User: The target is the probable transcription termination protein NusA from Methanobacteriales, or possibly one domain of it. The binder is a 90-residue minibinder.

Target sequence: MSIKFNSNEIRYIALFESMTGAMVKDCLVDEDHSKVTYVVKNGDMGLAIGKGGSTVNKVKRAVDKGVEIVEHSDDPTVFIKNLLAPAQLKSIKVLKKESGETIATVTADNTNKRIAIGKDGVNIERAKLLANRQHNISNIILK

Starting binder: MSLEEEFLEMFKEWNPDELETFIRVFFRINVEPTEEEAEEVRELAEKIISLLYAEEEGGSSEEIREEKERYLRRLARLFAQIMERRERRQ

Predicted complex (target, then binder):
Amino acid sequence: MSIKFNSNEIRYIALFESMTGAMVKDCLVDEDHSKVTYVVKNGDMGLAIGKGGSTVNKVKRAVDKGVEIVEHSDDPTVFIKNLLAPAQLKSIKVLKKESGETIATVTADNTNKRIAIGKDGVNIERAKLLANRQHNISNIILK
Amino acid sequence: MSLEEEFLEMFKEWNPDELETFIRVFFRINVEPTEEEAEEVRELAEKIISLLYAEEEGGSSEEIREEKERYLRRLARLFAQIMERRERRQ
């Protein structure tokens, strides 16, 4: 299913690609937490970050929001790992139920669960949205 | 603010590379313009970019600013029309 971007999202994507040369696969603007997350094409992280973070720092100054960058993957397991970085995960299992619903079950120790959840649950909610948009994953369950 | 005004406000501050990147991104991310609309967007962008380079080399004039404003408004309207048509099809 194709993702439909509004005019504001297109603006954020274009600015990022103009400044970095990296191709953006998805963009999530979180106005409530003043953050934008860019999902970049697999292999484009070097372009997005730049040497010593020089490129991503330019983006941060231009967009006046917290900038988070996640590498896209066609493998839903790898993508979920990337979404929950830097949390260290014990396992990720993606299961398609008979209903057609796809869920991801992630195991990690308590310290890494807290990292994956993030302050006020912001990171896990971001991860759920992006996993749904990119891989049709209906939920991410942390055990 | 209307969608046309949103696009116009974005475009006013952009250099040629930013405008070209926006157009490329707009058409890549599955916004469904017709072939005729895509050609018109490219023609308008070409004219705007030419005027931006002319300003950089020879300085701005009232004539150049007015011509640029006309093309920018037409481009903004065209993008807004494409987006609005997409929304009505849903």
């Amino acid at each position: 299913m194709s993702i439909k971007f509004n005019s504001n999202e297109i603006r954020y994507i274009a600015l990022f690609e103009s400044m970095t040369g990296a191709m953006v696969k998805d963009c999530l603007v979180d106005e409530d937490h003043s953050k934008v997350t860019y999902v970049v094409k697999n292999g484009d992280m070097g372009l997005a970050i730049g040497k010593g973070g020089s490129t991503v720092n330019k983006v941060k100054r231009a967009v006046d929001k917290g900038v988070e960058i996640v590498e896209h993957s066609d493998d839903p397991t790898v993508f979920i790992k990337n979404l929950l970085a830097p949390a260290q995960l014990k396992s990720i299992k993606v299961l398609k139920k008979e209903s057609g619903e796809t869920i991801a079950t992630v195991t990690a120790d308590n310290t890494n669960k807290r990292i994956a959840i993030g302050k006020d649950g912001v990171n896990i909610e971001r991860a759920k949205l992006l996993a749904n948009r990119q891989h049709n994953i209906s939920n991410i369950i942390l055990k | 603010m209307s969608l046309e005004e949103e696009f116009l406000e974005m475009f006013k501050e952009w250099n040629p590379d930013e405008l070209e990147t926006f157009i490329r991104v707009f058409f890549r991310i599955n916004v469904e313009p017709t072939e005729e609309e895509a050609e018109e967007v490219r023609e308008l962008a070409e004219k705007i970019i030419s005027l931006l380079y002319a300003e950089e080399e020879g300085g701005s004039s009232e004539e150049i600013r007015e011509e640029k404003e006309r093309y920018l408004r037409r481009l903004a309207r065209l993008f807004a029309q494409i987006m609005e048509r997409r929304e009505r099809r849903q």

Where does it sit?

Model: It lies against a helix near the target's N-terminus, around Ser7 to Ser18, and the flanking loops. The binder's second helix supplies much of the contact, joined by the loop after it and the first and fourth helices. All structures and binding changes here are computed, not measured.

User: Each trial starts from the best design so far, the baseline. How does R28N alter the interaction?

Model: The predicted interaction is greatly diminished. Arg28, in the binder's second helix, forms a salt bridge with target Glu17, rests against target Met23 and hydrogen-bonds to the backbone of target Val24. The variant has no reliable placement, plausibly because asparagine lacks both the charge and the reach.

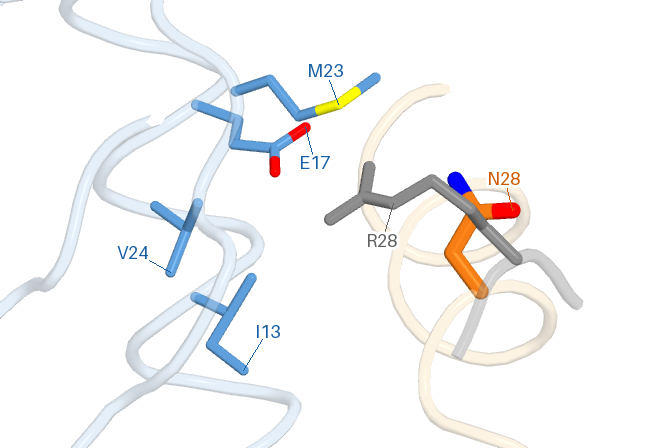
R28N on the earlier pose, with the old side chain gray, the new one orange, and target Glu17, Met23 and Val24 blue. Each close-up shows one of several predicted models, with close polar atoms joined by dashes; the text follows the consensus of the predictions, so the two can differ.

User: How does L3K compare with the baseline?

Model: It is predicted to underperform. Binder Leu3, in the first helix, only grazes target Ser7, and lysine finds no lasting partner. Binder Met10 also loses its packing against target Ser7, and binder Gln90 against target Lys4, so the cost may be indirect.

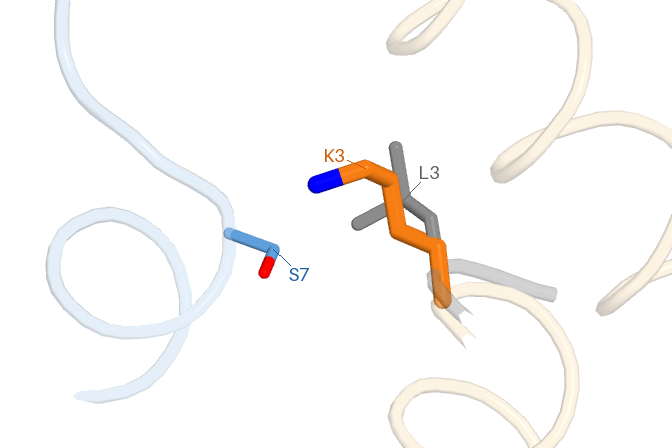
L3K beside target Ser7.

User: Does the binder bind better with D17Q/N30L?

Model: No, predicted binding is far worse, with no dependable pose. Binder Asp17, in the second helix, brushes target Ser18, while binder Asn30, in the following loop, hydrogen-bonds to target Ser2. Leucine's side chain cannot make that bond, but either substitution could be responsible.

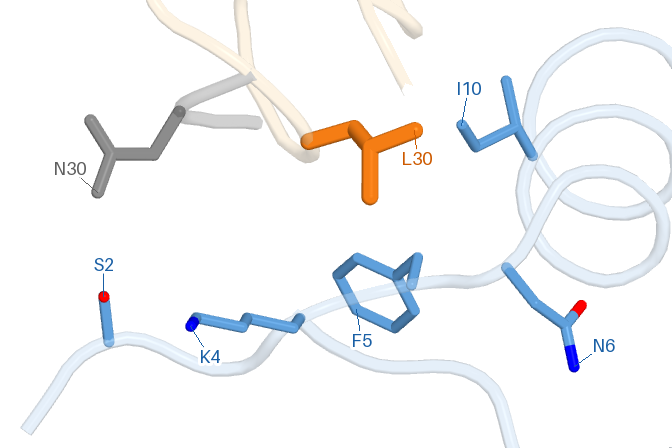
N30L on the earlier pose, near target Ser2, Phe5 and Ile10.

User: Does E6D/R28I hurt or help?

Model: It hurts predicted binding badly, leaving the docking uncertain. Aspartate shortens the first-helix side chain that hydrogen-bonds to target Ser7, and isoleucine cannot pair with target Glu17. Given R28N, losing the arginine may be explanation enough.

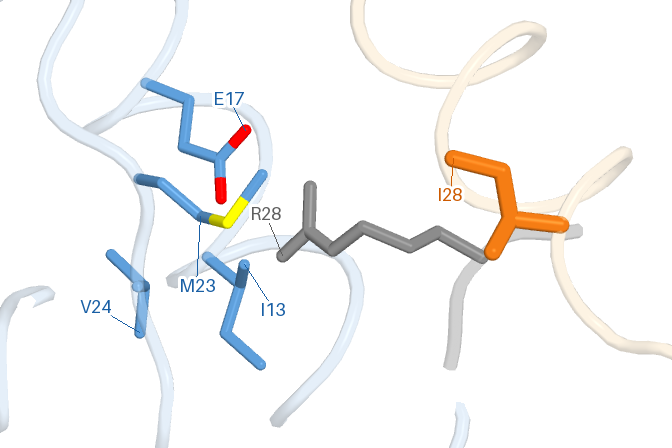
R28I on the earlier pose, near target Glu17, Met23 and Val24.

User: What does M83V do to the interaction?

Model: It sharply weakens the modelled interaction. Met83, in the binder's fourth helix, lies against target Asn6 and Ile10, and with valine no convincing complex emerges. Valine is shorter, branched near the backbone and less suited to helices, any of which might matter.

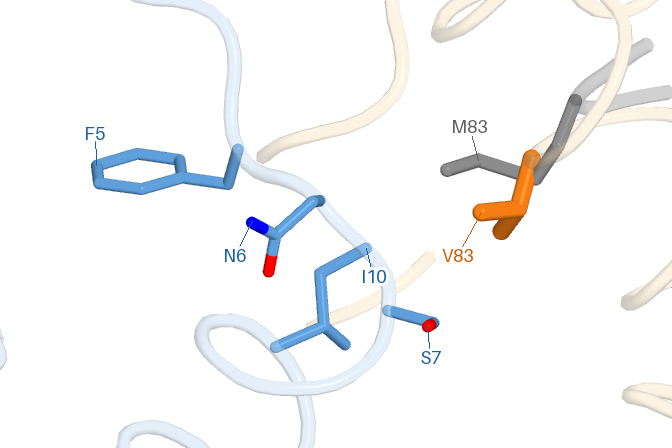
M83V near target Asn6 and Ile10.

User: Evaluate L3S/M10Q/M83H against the baseline.

Model: It is expected to fall far short, and its placement is unreliable. All three binder positions become more polar: Leu3 near target Ser7, Met10 against target Ser7 and Arg11, and Met83 against target Asn6 and Ile10. Lost nonpolar packing is a likely cause, though the individual effects are inseparable.

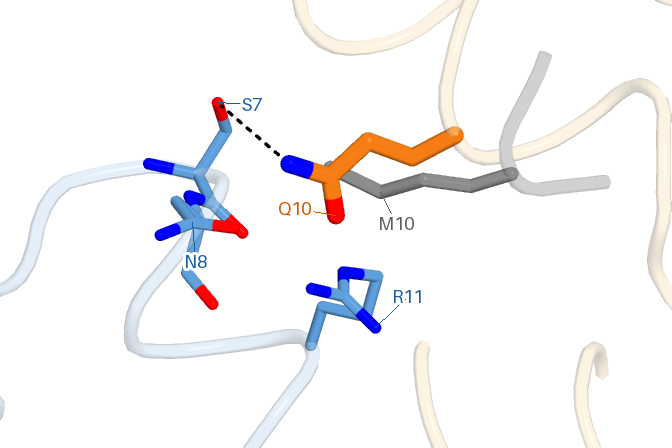
M10Q near target Ser7, Asn8 and Arg11.

User: Is binding better with N30F/R86I?

Model: No, it is predicted to be much worse, without a settled pose. Binder Asn30 hydrogen-bonds to target Ser2, and binder Arg86, in the fourth helix, leans on target Lys4. Hydrophobic replacements may suit this polar edge poorly.

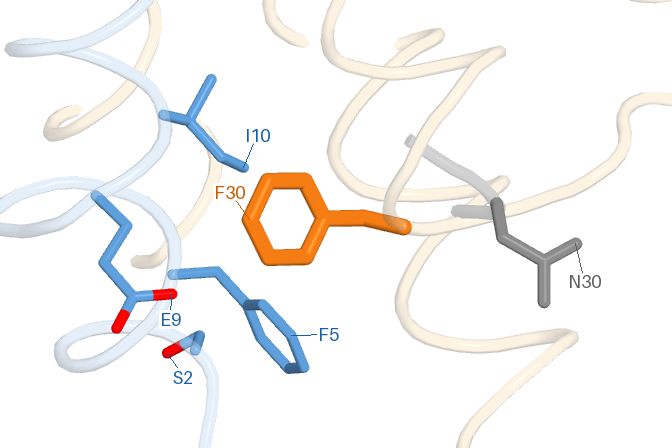
N30F near target Ser2, Phe5 and Ile10.

User: Say whether M10E/R86E hurts or helps.

Model: It hurts greatly in the prediction, and no clear binding mode remains. Glutamates might seem to complement target Arg11 and Lys4, but binder Met10 and Arg86 meet those residues through packing. Opposite charge apparently cannot stand in for that fit at one or both positions.

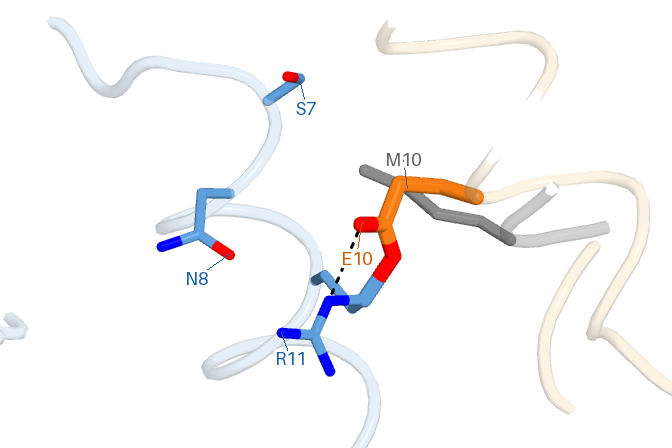
M10E near target Ser7 and Arg11.

User: How does I29V alter the interaction?

Model: The predicted interaction is enhanced, and I29V enters the baseline. In the loop after the binder's second helix, valine touches target Phe5 and Ile10 just as isoleucine does, while binder Met83 loses contact with target Ile10. A smaller side chain may settle more easily, but the contacts show no clear cause.

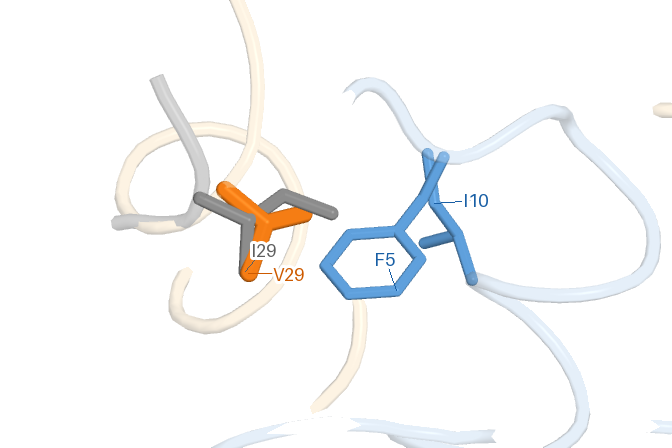
I29V beside target Phe5 and Ile10.

User: How does F26Y/N30D compare with that baseline?

Model: It is predicted to roughly match it, and is not kept. The pose, however, changes. Binder Phe26, in the second helix, touches target Ile10, whereas Tyr26 meets target Ile49 and Ile69 and hydrogen-bonds to the latter's backbone. Binder position 30 goes from skimming target Phe5 and Ile10 to skimming Gly46. The tie therefore says little about tyrosine at the original site.

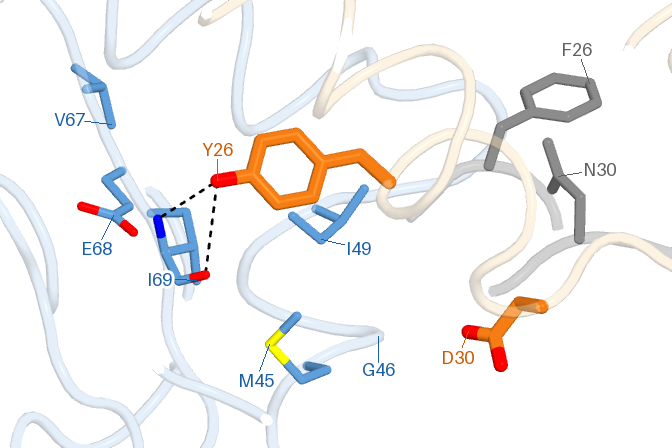
F26Y/N30D near target Gly46, Ile49 and Ile69, with the old binder laid onto the new pose.

User: Does S2T make it bind better?

Model: No, predicted binding is about the same, so the baseline stands. Neither side chain at the binder's N-terminus engages the target steadily. Binder Met83 regains its contact with target Ile10, without evident benefit.

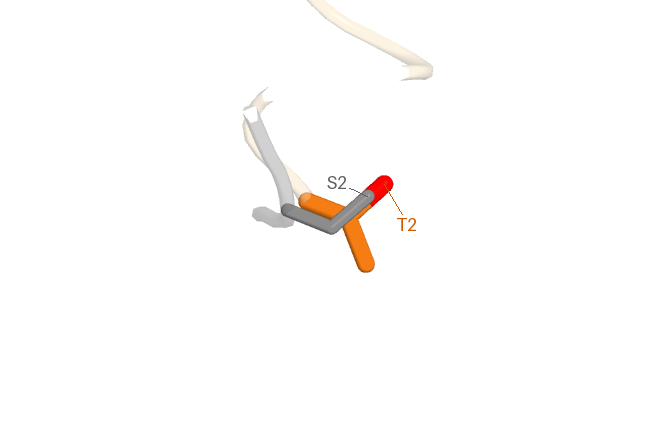
S2T, with no target residue close enough to draw.

User: Does M10L/T21Y/N30H hurt or help?

Model: It severely hurts modelled binding and leaves no trustworthy pose. Thr21, in the binder's second helix, fits against target Ala14, Glu17 and Ser18, where tyrosine may be too bulky. Yet binder Met10's packing and Asn30's glancing contacts are also at stake, so crowding is only one candidate.

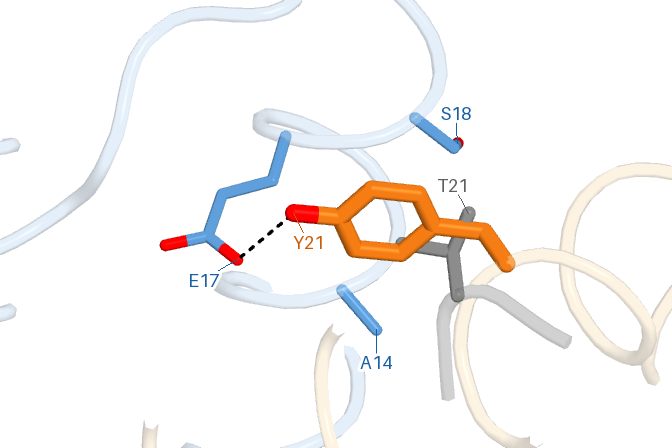
T21Y near target Ala14, Glu17 and Ser18.

User: State how M10L/F22H/V25F alters the interaction.

Model: The computed interaction is much diminished, with the binder's position unresolved. Binder Phe22 and Val25, in the second helix, together cover target Ile10, Ile13 and Ala14. Histidine brings polarity to this hydrophobic patch and phenylalanine brings bulk. Either could disrupt it, and M10L's share is unknown.

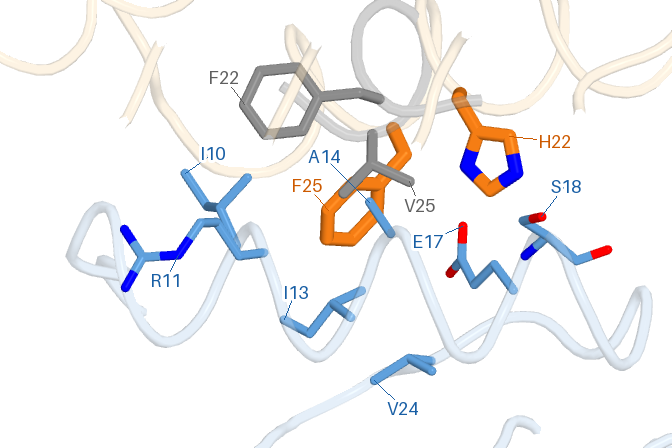
F22H/V25F near target Ile10, Ile13 and Ala14.

User: How does F26K fare against the baseline?

Model: It is predicted to underperform by a wide margin, with no credible docking. Binder Phe26 rests on target Ile10, so lysine probably puts a charge in hydrophobic surroundings. It might also disturb the binder's own packing.

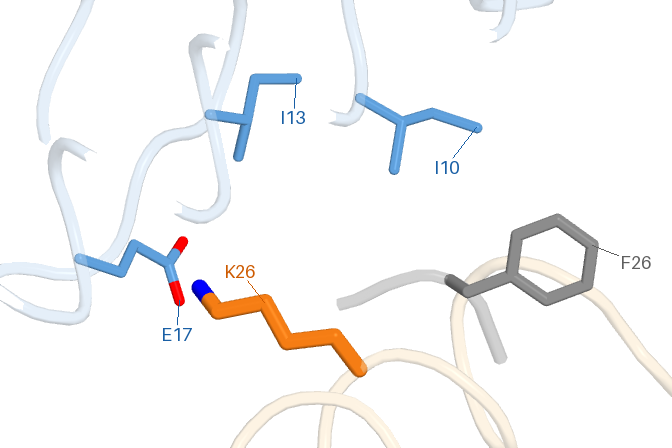
F26K on the earlier pose, near target Ile10, Ile13 and Glu17.

User: Does the binder bind better with M10I/V29N?

Model: Yes, predicted binding is better, and both substitutions join the baseline. Binder Ile10 keeps methionine's contacts with target Ser7 and Arg11. Binder Asn29 still touches target Phe5 and Ile10, and adds a hydrogen bond to the Phe5 backbone, something valine's side chain cannot offer.

Elsewhere, binder Trp14 now meets target Arg11 and Ala14, binder Phe22 reaches target Arg11, and binder Phe26 leaves target Ile10. The new bond is an appealing explanation, but neither substitution is tested alone.

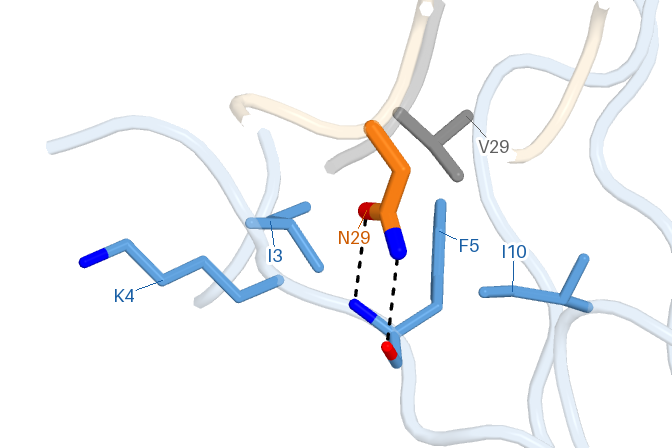
V29N near target Lys4, Phe5 and Ile10.

User: Does W14F/D17A/T21S hurt or help?

Model: It helps predicted binding, and all three carry forward. Binder Ser21 stays against target Ala14 and Ser18, gives up threonine's contact with target Glu17, and hydrogen-bonds to the Ala14 backbone. Binder Ala17, like the aspartate, only brushes target Ser18, while binder Phe14, in a loop, loses tryptophan's hold on target Arg11 and Ala14.

Binder Glu18 also gains contact with target Leu15, and binder Met83 leaves target Asn6. Smaller side chains may let the second helix seat better, though the credit belongs to the set.

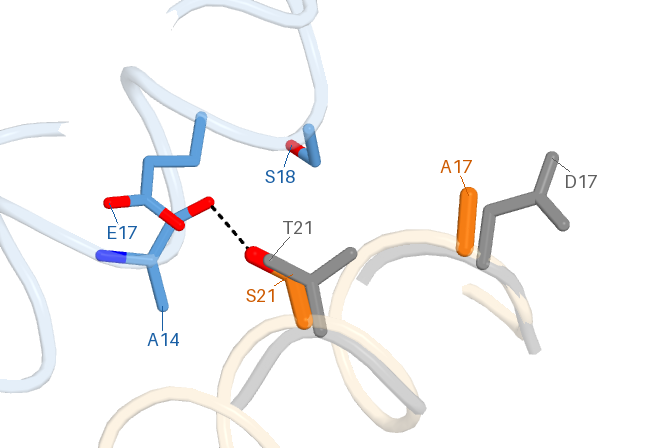
D17A/T21S near target Ala14, Glu17 and Ser18.

User: How does E84D alter the interaction?

Model: It leaves the predicted interaction essentially unaltered and is not adopted. This position in the binder's fourth helix keeps its charge and has no consistent target contact either way.

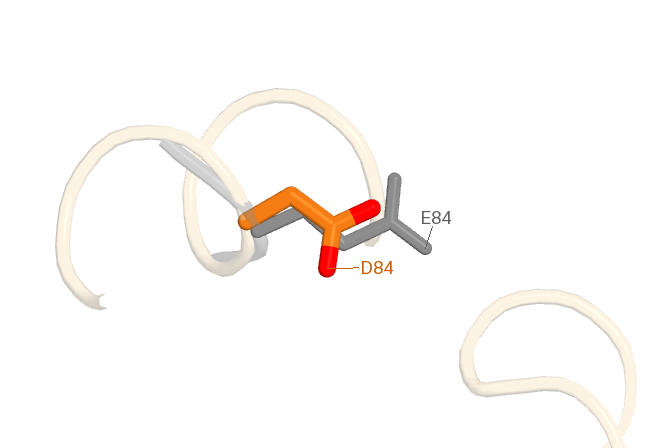
E84D, with no target residue close enough to draw.

User: Evaluate R28K/N30H against the baseline.

Model: It is expected to do far worse, and no reliable pose appears. Lysine keeps the charge but lacks arginine's broad guanidinium group, which may be needed to engage target Glu17 and the Val24 backbone together. Binder Asn30 only grazes target Ser2 here, but histidine could contribute to the loss too.

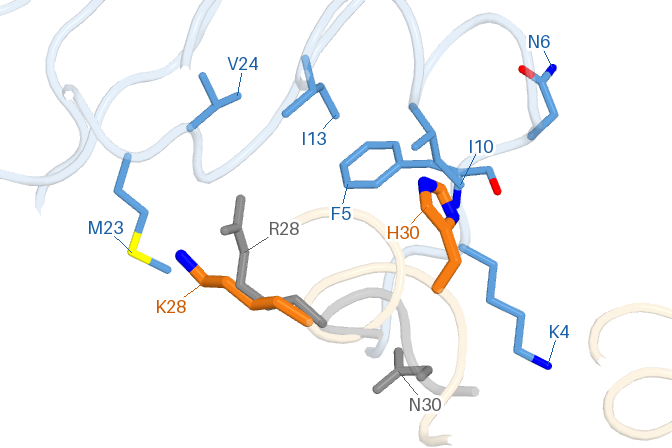
R28K/N30H on the earlier pose, near target Phe5, Met23 and Val24.

User: Is binding better with F7V/R24K/Y53R?

Model: No, it is predicted to be worse. In the binder's first helix, Val7 scarcely reaches target Ser7, which Phe7 lies against. In the second, Lys24 loses Arg24's salt bridge to target Glu17. Position 53, in the third, has no steady target contact before or after.

Binder Ser21 also loses its hydrogen bond to target Ala14, and binder Val25 its packing there. New contacts from binder Phe14 to target Arg11, and binder Met83 to target Asn6 and Ser7, apparently do not compensate.

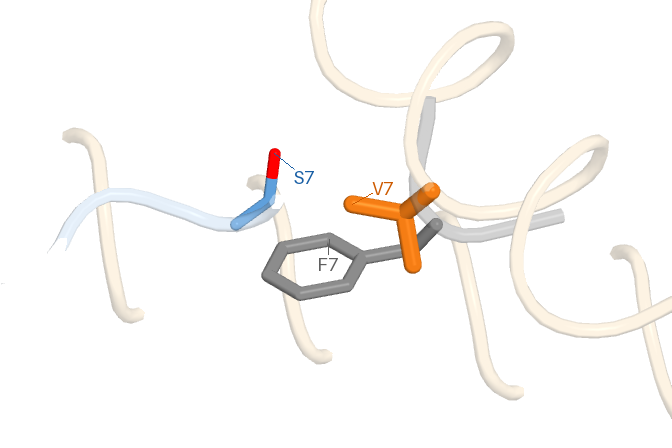
F7V beside target Ser7.

User: Which design is best overall?

Model: The one carrying M10I/W14F/D17A/T21S/I29N, with position 29 reached by way of valine. It is predicted to bind far better than the start, with a confidently modelled interface.

Final binder: MSLEEEFLEIFKEFNPAELESFIRVFFRNNVEPTEEEAEEVRELAEKIISLLYAEEEGGSSEEIREEKERYLRRLARLFAQIMERRERRQ

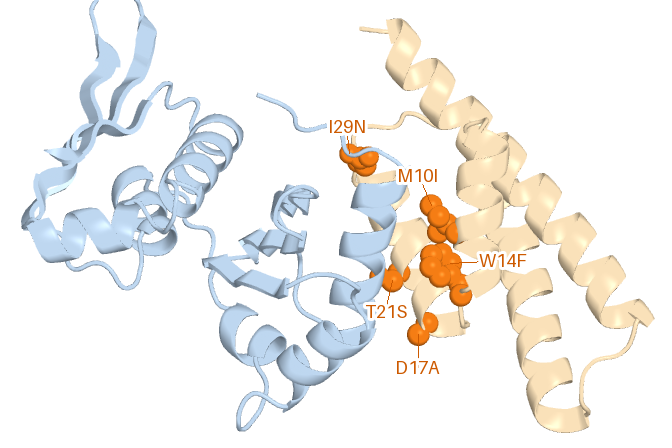
The final complex, with the target pale blue, the binder pale orange and side chains that differ from the start as orange spheres.

User: What does this target want from a binder?

Model: The predictions favor a hydrophobic center, with binder Phe22 and Val25 covering target Ile10, Ile13 and Ala14. Beside it, binder Arg24 and Arg28 pair with target Glu17, and Arg28 also reaches target Met23 and the Val24 backbone.

They also favor compact polar residues that bond to the target's backbone, binder Ser21 to Ala14 and binder Asn29 to Phe5, though each arrives with other substitutions. At the edges, binder Glu6 hydrogen-bonds to target Ser7, the nonpolar binder Phe7 and Ile10 pack around it, and binder Arg86 engages target Lys4 and the Phe5 backbone.

On the binder, they disfavor replacing Arg28, putting lysine at 3 or 26, and putting valine at 83. With less certainty, because the evidence comes from combined substitutions, they also disfavor large rings at 21 or 25, polar residues at 10 or 22, and replacing Arg24 or Arg86.